Minibinder variants against a rhodanese-related sulfurtransferase

The target is a rhodanese-related sulfurtransferase from Actinomycetes.

Target sequence: MAVDTAWGEIQGLEAAPGVRTVGELELIELVGQGAALIDCRTAGSFGGRTIPDSVLLPHDQVLERRSELNPGRLSILFCNGPQCPQSPDAIRQLLEVGYSADALAYYRGGMHDWVTLAMPTGPRED

Starting binder sequence: SAYFRREYRRLERKLNKASEKTKEILELFEKNPDAKEEILRLIDKTLADLVRIRDEIIELGKTANKEDYDKLRELLDEVFYNKRILDSIVEYYQ

A model of the two together, with the target as the first chain:
């Protein structure tokens, strides 16, 4: 085995064609306008913390549980950060089953950037 | 707008001051890491300043034009950069 990287592969700036990538300023504005926040992580990294008011929907359960999403309102998907494939993977899965790209957004910075900026966090509840 | 430019410059000046304090703290740490308690006190004060600046950037963003978001993102990047330096020093002492 090659040297195991403690680092994940850096994800592209865009998760998929037509899906906007947002930063913290856009995320705050969009959530204030009613967008949903979707935590796509399977594990409780970052001390079991998440972004407040987010819904836990792990990327490997997203199709099975897609009825919990509302395609009539924007869903912003995130995971650990730019080296985390889980939210881009969830986005691509939803697009493959017919979700509109306009209904999805990618918060690429994820928990890493959120925590680095000392933004508020809440408990992650399964 | 004139309001945005004035607030942006005010935040930029505050951030420049916090950045200079970050440099001074890093220099003190490199020269005398045994001054742990003094270094950590300076870090706590500077981190508090950075968090307040971060809050003001977010607040200004609520009324900013879309065109001005790139400027605010540059300020957030500076907050991010300075906080990373200070957090690294805190981690050294842990």
């Amino acid at each position: 085995m090659a040297v195991d990287t403690a680092w994940g592969e850096i994800q592209g700036l865009e998760a998929a064609p037509g899906v906007r990538t947002v930063g913290e300023l856009e995320l705050i504005e969009l959530v204030g306008q009613g967008a949903a926040l979707i935590d796509c992580r399977t594990a409780g990294s970052f001390g079991g913390r998440t972004i407040p008011d987010s819904v836990l929907l792990p990327h490997d359960q997203v199709l099975e549980r897609r009825s919990e999403l509302n395609p009539g309102r924007l869903s912003i998907l995130f995971c650990n950060g730019p080296q985390c494939p889980q939210s881009p993977d969830a986005i691509r899965q939803l697009l493959e089953v017919g979700y509109s790209a306009d209904a999805l957004a990618y918060y690429r910075g994820g928990m890493h950037d959120w925590v680095t900026l000392a933004m508020p966090t809440g408990p992650r509840e399964d | 707008s004139a309001y945005f430019r004035r607030e942006y410059r005010r935040l930029e000046r505050k951030l420049n001051k916090a950045s200079e304090k970050t440099k001074e703290i890093l220099e003190l740490f490199e020269k005398n890491p045994d001054a742990k308690e003094e270094i950590l006190r300076l870090i706590d004060k500077t981190l508090a300043d950075l968090v307040r600046i971060r809050d003001e950037i977010i607040e200004l963003g609520k009324t900013a034009n879309k065109e001005d978001y790139d400027k605010l993102r540059e300020l957030l990047d500076e907050v991010f950069y300075n906080k990373r330096i200070l957090d690294s020093i805190v981690e050294y002492y842990q």

All structures here are computed rather than measured, so read every effect on binding as a prediction.

The first candidate changes binder arginine 54 to alanine. From helix 2, the arginine hydrogen-bonds to the backbone of target Leu117 and Ala118 and rests against Met119. With this mutation, contact with the target is expected to weaken, so the starting design remains the baseline. The variant cannot be placed reliably on the target, though lost hydrogen bonds are a plausible cause.

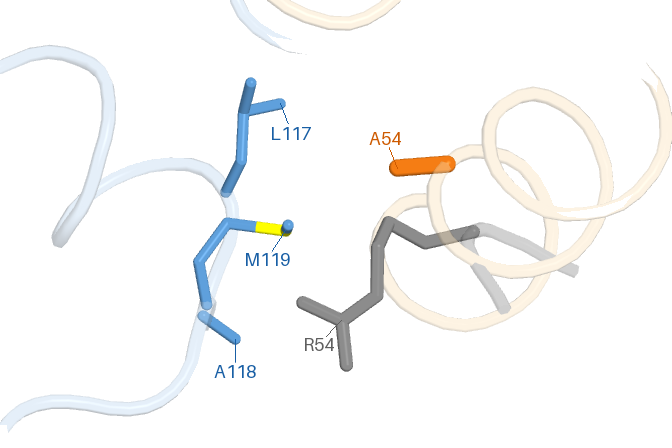
Arginine 54 to alanine, with the old side chain in gray, the new one in orange, and target Leu117, Ala118 and Met119 in blue. Each close-up shows one of several predicted models, with close polar atoms joined by dashes; the text goes by what most predictions agree on, which may be fewer bonds.

Next, the same backbone-binding residue goes from arginine 54 to phenylalanine. The prediction is a probable impairment, and the arginine stays. Again the binding geometry is uncertain, so we can only infer that bulk is no substitute for a hydrogen-bond donor.

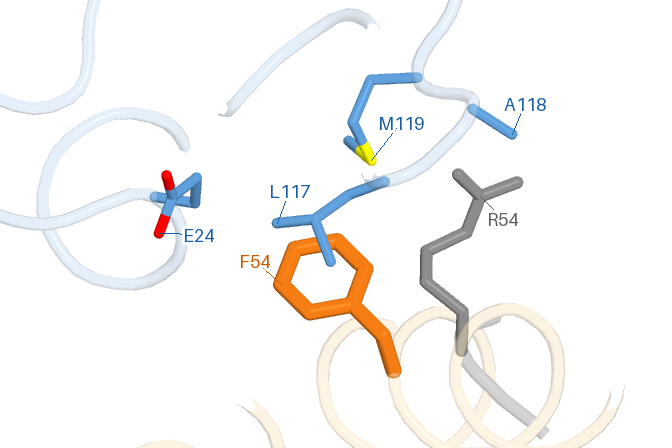
Arginine 54 to phenylalanine, with target Glu24, Leu117, Ala118 and Met119.

On binder helix 3, phenylalanine 80 to arginine replaces a ring lying against target Asp113, Thr116 and Leu117. Modelled engagement improves, and this becomes the baseline. Arg80 keeps those neighbors while adding a salt bridge to target Glu24 and a hydrogen bond to Thr116. Nearby, binder Arg73 picks up target Glu26, and binder Arg84 leaves Thr116. A flexible side chain probably suits this partly polar surface better than a rigid ring.

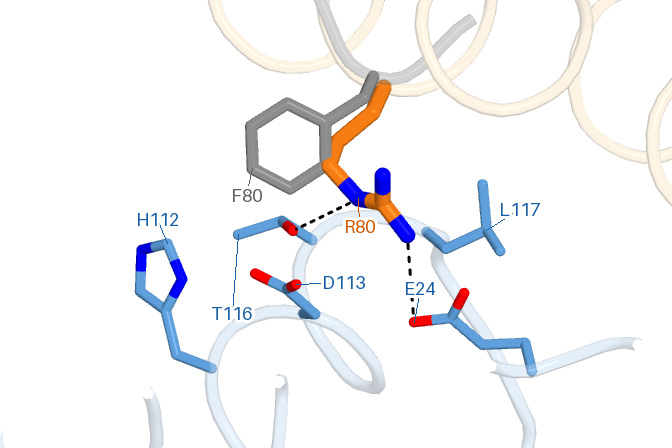
Phenylalanine 80 to arginine, with target Glu24, His112, Asp113, Thr116 and Leu117.

Arginine 73 to glutamine alters the helix 3 residue now paired with target Glu26. Given this mutation, we would expect greatly improved binding, and it is carried forward. Gln73 sits against target Gly23 and hydrogen-bonds to Glu24, as well as to the backbone of Glu24 and Leu25. Binder Ile57 and Ile58 also settle onto target Leu25, although binder Arg80 loses its Glu24 bridge. The shorter amide, which can both donate and accept hydrogen bonds, seems well matched to the exposed backbone at the start of this target helix.

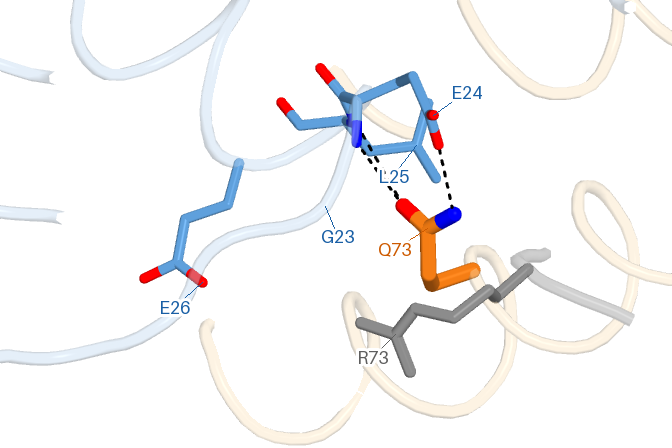
Arginine 73 to glutamine, with target Gly23, Glu24, Leu25 and Glu26.

Isoleucine 58 to leucine reshapes a helix 2 side chain that touches target Leu25, Ile28 and Met119. If the binder is given this mutation, it is predicted to bind about as well as before, and the baseline stands. Leu58 keeps only the Met119 contact, while binder Tyr69 gains a hydrogen bond to target Glu29. These changes may offset each other.

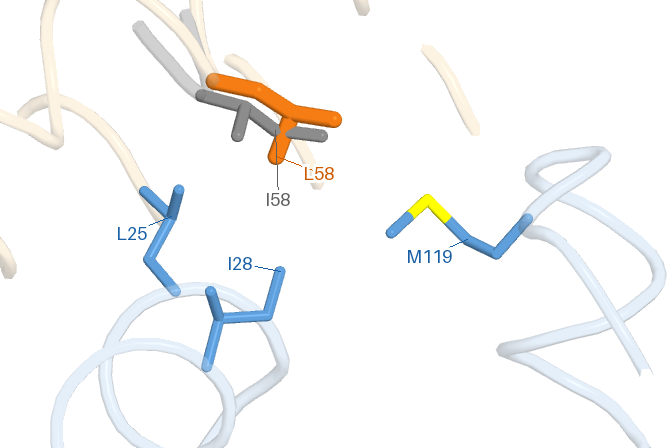
Isoleucine 58 to leucine, with target Leu25, Ile28 and Met119.

Consider lysine 83 to glutamate, on helix 3, where the lysine leans on target Thr116 and hydrogen-bonds to its backbone. The mutation hurts predicted binding badly and is dropped. Glu83 touches target Thr116 and Leu117, but the hydrogen bond is gone. A carboxylate cannot donate to a backbone carbonyl, and its charge is probably unwelcome at the C-terminal end of a target helix.

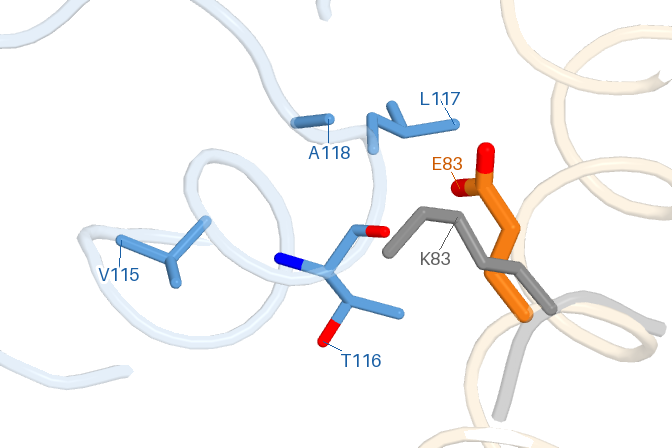
Lysine 83 to glutamate, with target Val115, Thr116, Leu117 and Ala118.

Leucine 72 to phenylalanine enlarges a helix 3 residue in contact with target Leu25. With the ring in place, modelled binding persists essentially unchanged, so the leucine is retained. Phe72 only grazes Leu25, which suggests that its extra surface goes unused.

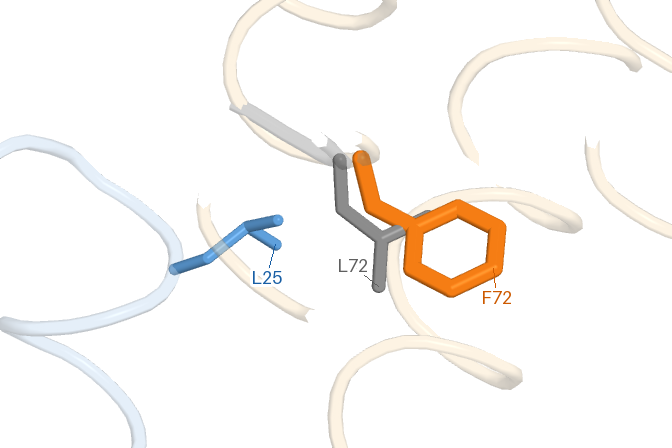
Leucine 72 to phenylalanine, with target Leu25.

Glutamate 37 to aspartate shortens a helix 2 residue that has no persistent contact with the target. The computed result is a probable wash, and the baseline is unchanged. Asp37 also stays clear of the target and carries the same charge, presumably leaving the interface little to respond to.

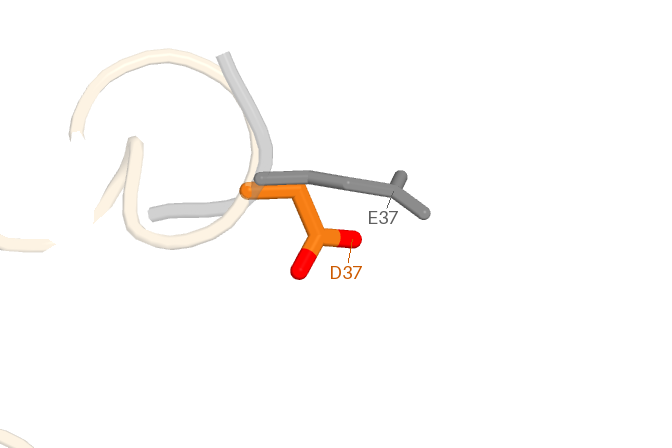
Glutamate 37 to aspartate, with no target residue near enough to draw.

Arginine 80 to tyrosine replaces a side chain that, in the current baseline, forms a salt bridge with target Asp113 and lies along Thr116 and Leu117. Predicted engagement is reduced, and the arginine stays. Tyr80 covers the same residues and adds packing and a hydrogen bond with target His112, but has no salt bridge. Either the lost charge or the ring's shape could outweigh the added contacts.

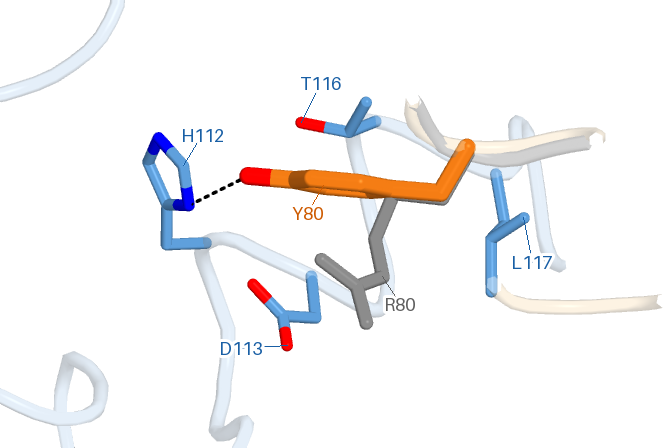
Arginine 80 to tyrosine, with target His112, Asp113, Thr116 and Leu117.

Valine 51 to leucine lengthens a helix 2 residue that has no persistent contact with the target. Given this mutation, the expectation is improved binding, and it joins the baseline. Leu51 just brushes target Leu117 and Ala118, which hardly explains the gain. Leucine's greater preference for a helix may contribute.

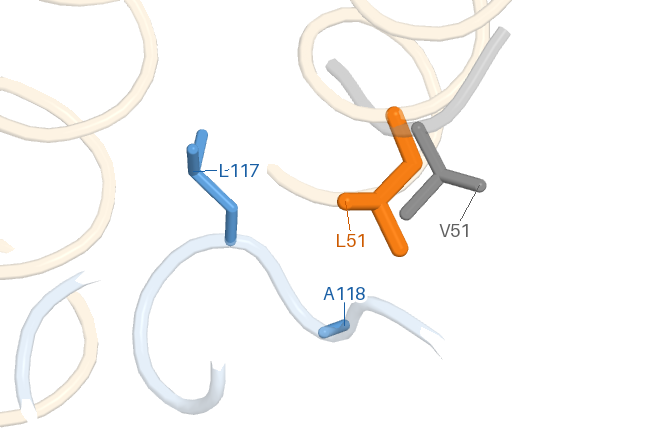
Valine 51 to leucine, with target Leu117 and Ala118.

Arginine 54 to leucine returns to the residue that holds the backbone of target Leu117 and Ala118. A binder with this mutation is predicted to bind worse, so it is set aside. Leu54 touches Leu117 but cannot make the hydrogen bonds, which is the likely cost. Binder Val79 and Lys83 also lose their packing against target Leu117 and Thr116, respectively.

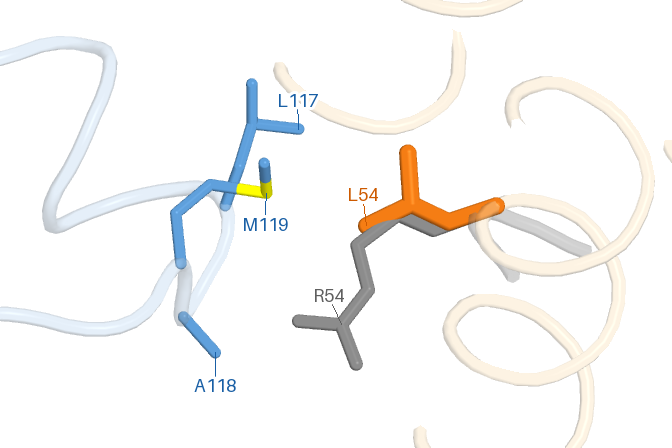
Arginine 54 to leucine, with target Leu117, Ala118 and Met119.

Now take valine 79 to phenylalanine, on helix 3, where the valine meets target Leu117. Computed binding suffers severely, and the valine is kept. Phe79 still meets Leu117, but contacts shift elsewhere: binder Ile57 comes off target Leu25 as binder Leu72 moves onto it. The contacts alone do not account for so large a drop, though the ring may be too big to let the helices seat properly.

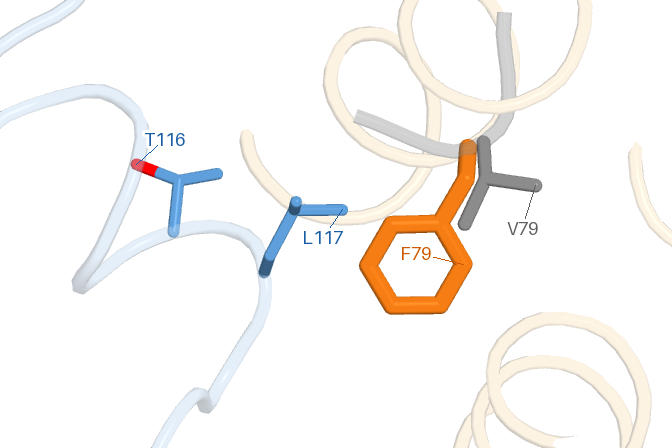
Valine 79 to phenylalanine, with target Thr116 and Leu117.

Arginine 80 to phenylalanine puts the starting residue back where the arginine pairs with target Asp113 and touches Thr116 and Leu117. When it is applied, modelled binding weakens, and the baseline holds. Phe80 contacts those residues and target His112, without a salt bridge. This agrees with the tyrosine result and suggests that aromatic rings fit this patch less well.

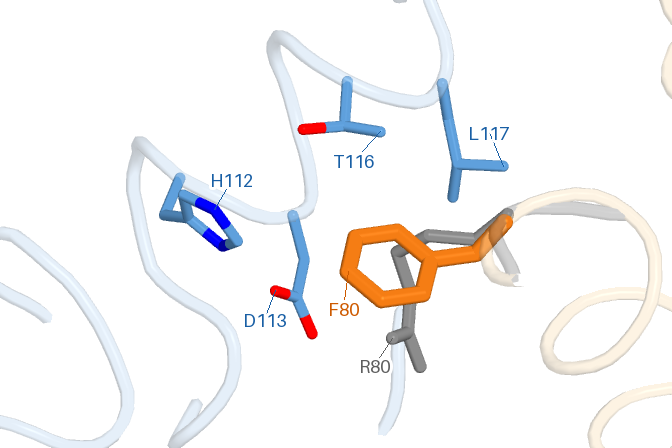
Arginine 80 to phenylalanine, with target His112, Asp113, Thr116 and Leu117.

Leucine 76 to methionine changes the helix 3 residue that spans target Leu25 and Leu117. The prediction is probably no real difference, and the leucine remains. Met76 reaches both target leucines too, so a nonpolar side chain of about this size appears sufficient.

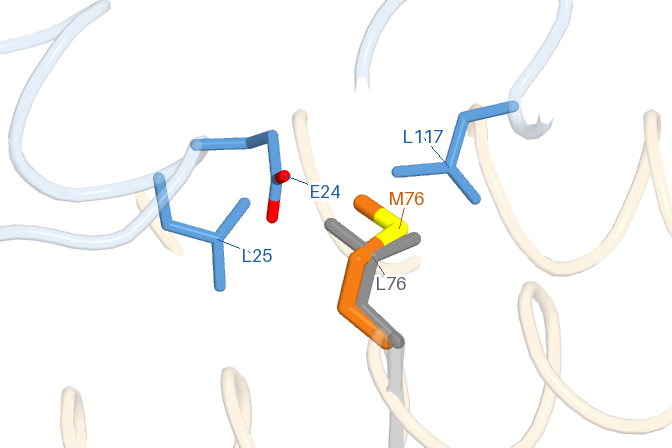
Leucine 76 to methionine, with target Glu24, Leu25 and Leu117.

Arginine 54 to methionine puts another long, flexible side chain where the arginine bonds to the backbone of target Leu117 and Ala118. Modelled engagement falls far below the baseline, and the mutation is discarded. Met54 rests on Leu117 without hydrogen bonding, and binder Val79 loses its own contact there. Every replacement tried at this position lacks arginine's donors, the likeliest common cause, though it is unclear why methionine fares especially badly.

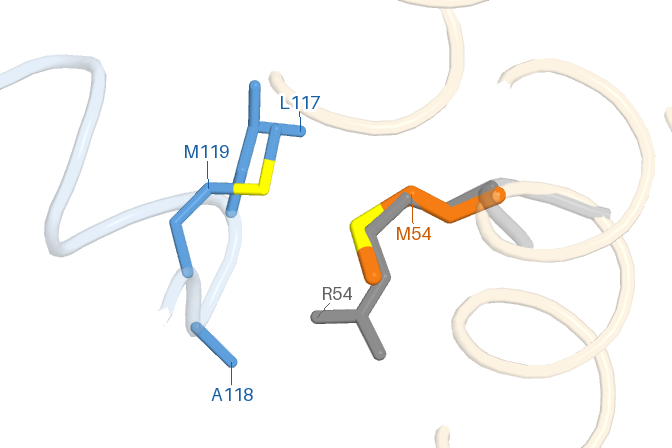
Arginine 54 to methionine, with target Leu117, Ala118 and Met119.

Lysine 66 to tyrosine, early in helix 3, replaces a salt-bridge partner of target Glu26. Given this mutation, expected binding is about unaltered, and the lysine stays. Tyr66 lies against Glu26 and hydrogen-bonds to it, apparently an even trade for the ion pair.

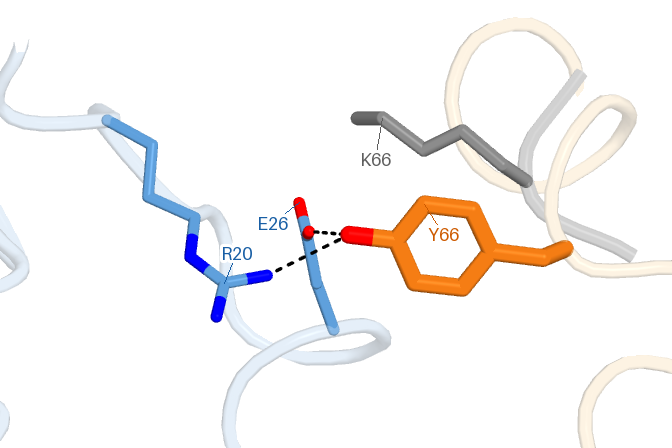
Lysine 66 to tyrosine, with target Arg20 and Glu26.

Arginine 80 to isoleucine brings a branched, nonpolar residue to the site over target Asp113, Thr116 and Leu117. If the binder carries it, binding is predicted to be much the same, and the arginine is retained. Ile80 preserves the packing without the Asp113 salt bridge. The charge therefore looks dispensable, and the poorer showing of phenylalanine and tyrosine more likely reflects their bulky, flat rings.

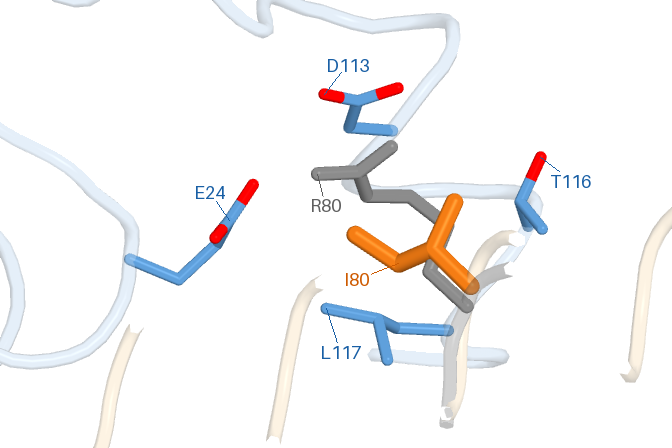
Arginine 80 to isoleucine, with target Glu24, Asp113, Thr116 and Leu117.

Let's turn to lysine 83 to glycine, at the residue that touches target Thr116 and bonds to its backbone. Predicted binding drops sharply, so the lysine is kept. Gly83 makes no lasting contact with the target. As with glutamate, the missing backbone hydrogen bond is the probable cause, and glycine may also loosen the binder's helix.

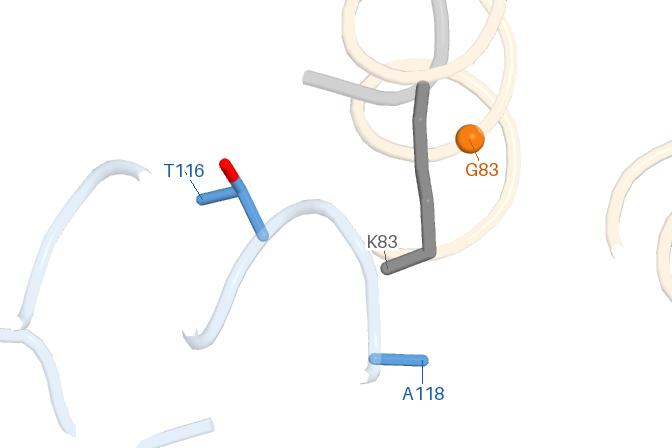
Lysine 83 to glycine, with target Thr116 and Ala118.

Tyrosine 69 to arginine changes a helix 3 residue that lies against target Glu29 and hydrogen-bonds to it. With this mutation, contact with the target is expected to strengthen, and the candidate becomes the baseline. Arg69 runs along target Leu25 and Glu29, while binder Arg80 regains its bridge to target Glu24 and binder Ile58 leaves Leu25. No salt bridge appears for Arg69 itself, but a positive charge plausibly suits this acidic target helix.

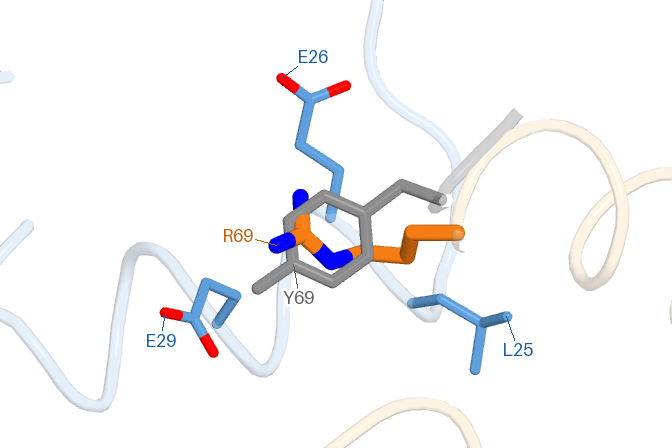
Tyrosine 69 to arginine, with target Leu25, Glu26 and Glu29.

That candidate is the best of the series. It combines valine 51 to leucine, tyrosine 69 to arginine, arginine 73 to glutamine and phenylalanine 80 to arginine. Its interface is modelled with confidence, and its predicted binding is far better than that of the starting design.

Final binder sequence: SAYFRREYRRLERKLNKASEKTKEILELFEKNPDAKEEILRLIDKTLADLLRIRDEIIELGKTANKEDRDKLQELLDEVRYNKRILDSIVEYYQ

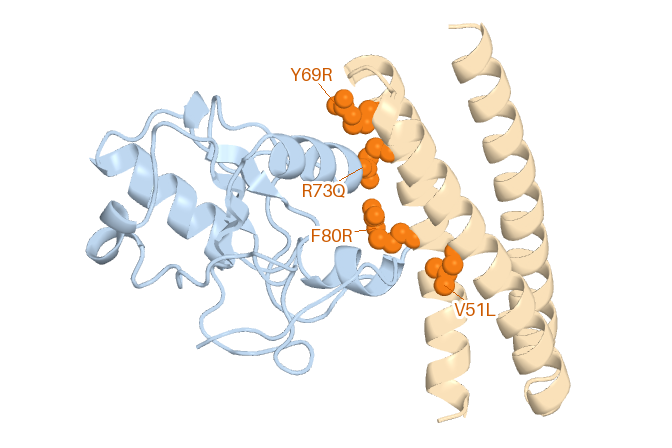
The final complex, with the target in pale blue, the binder in pale orange, and side chains that differ from the start as orange spheres.

Above all, the predictions favor a binder whose side chains hydrogen-bond to the target's exposed backbone. Binder Arg54 does this at target Leu117 and Ala118, binder Lys83 at target Thr116, and binder Gln73 at target Glu24 and Leu25. That means long, positively charged donors at positions 54 and 83, and a neutral amide at 73.

Between these anchors, target Leu25 and Leu117 appear to want nonpolar side chains of modest size, supplied by binder Ile57, Val79 and either leucine or methionine at 76. Leucine is preferred to valine at binder position 51, while 58, 66 and 72 tolerate the alternatives tried. Facing the target's acidic residues, arginine is favored at binder positions 69 and 80, although isoleucine serves about as well at 80. The choices to avoid, by these predictions, are aromatic rings at binder positions 79 and 80, and side chains at 54 or 83 that give up the hydrogen bonds to the target's backbone.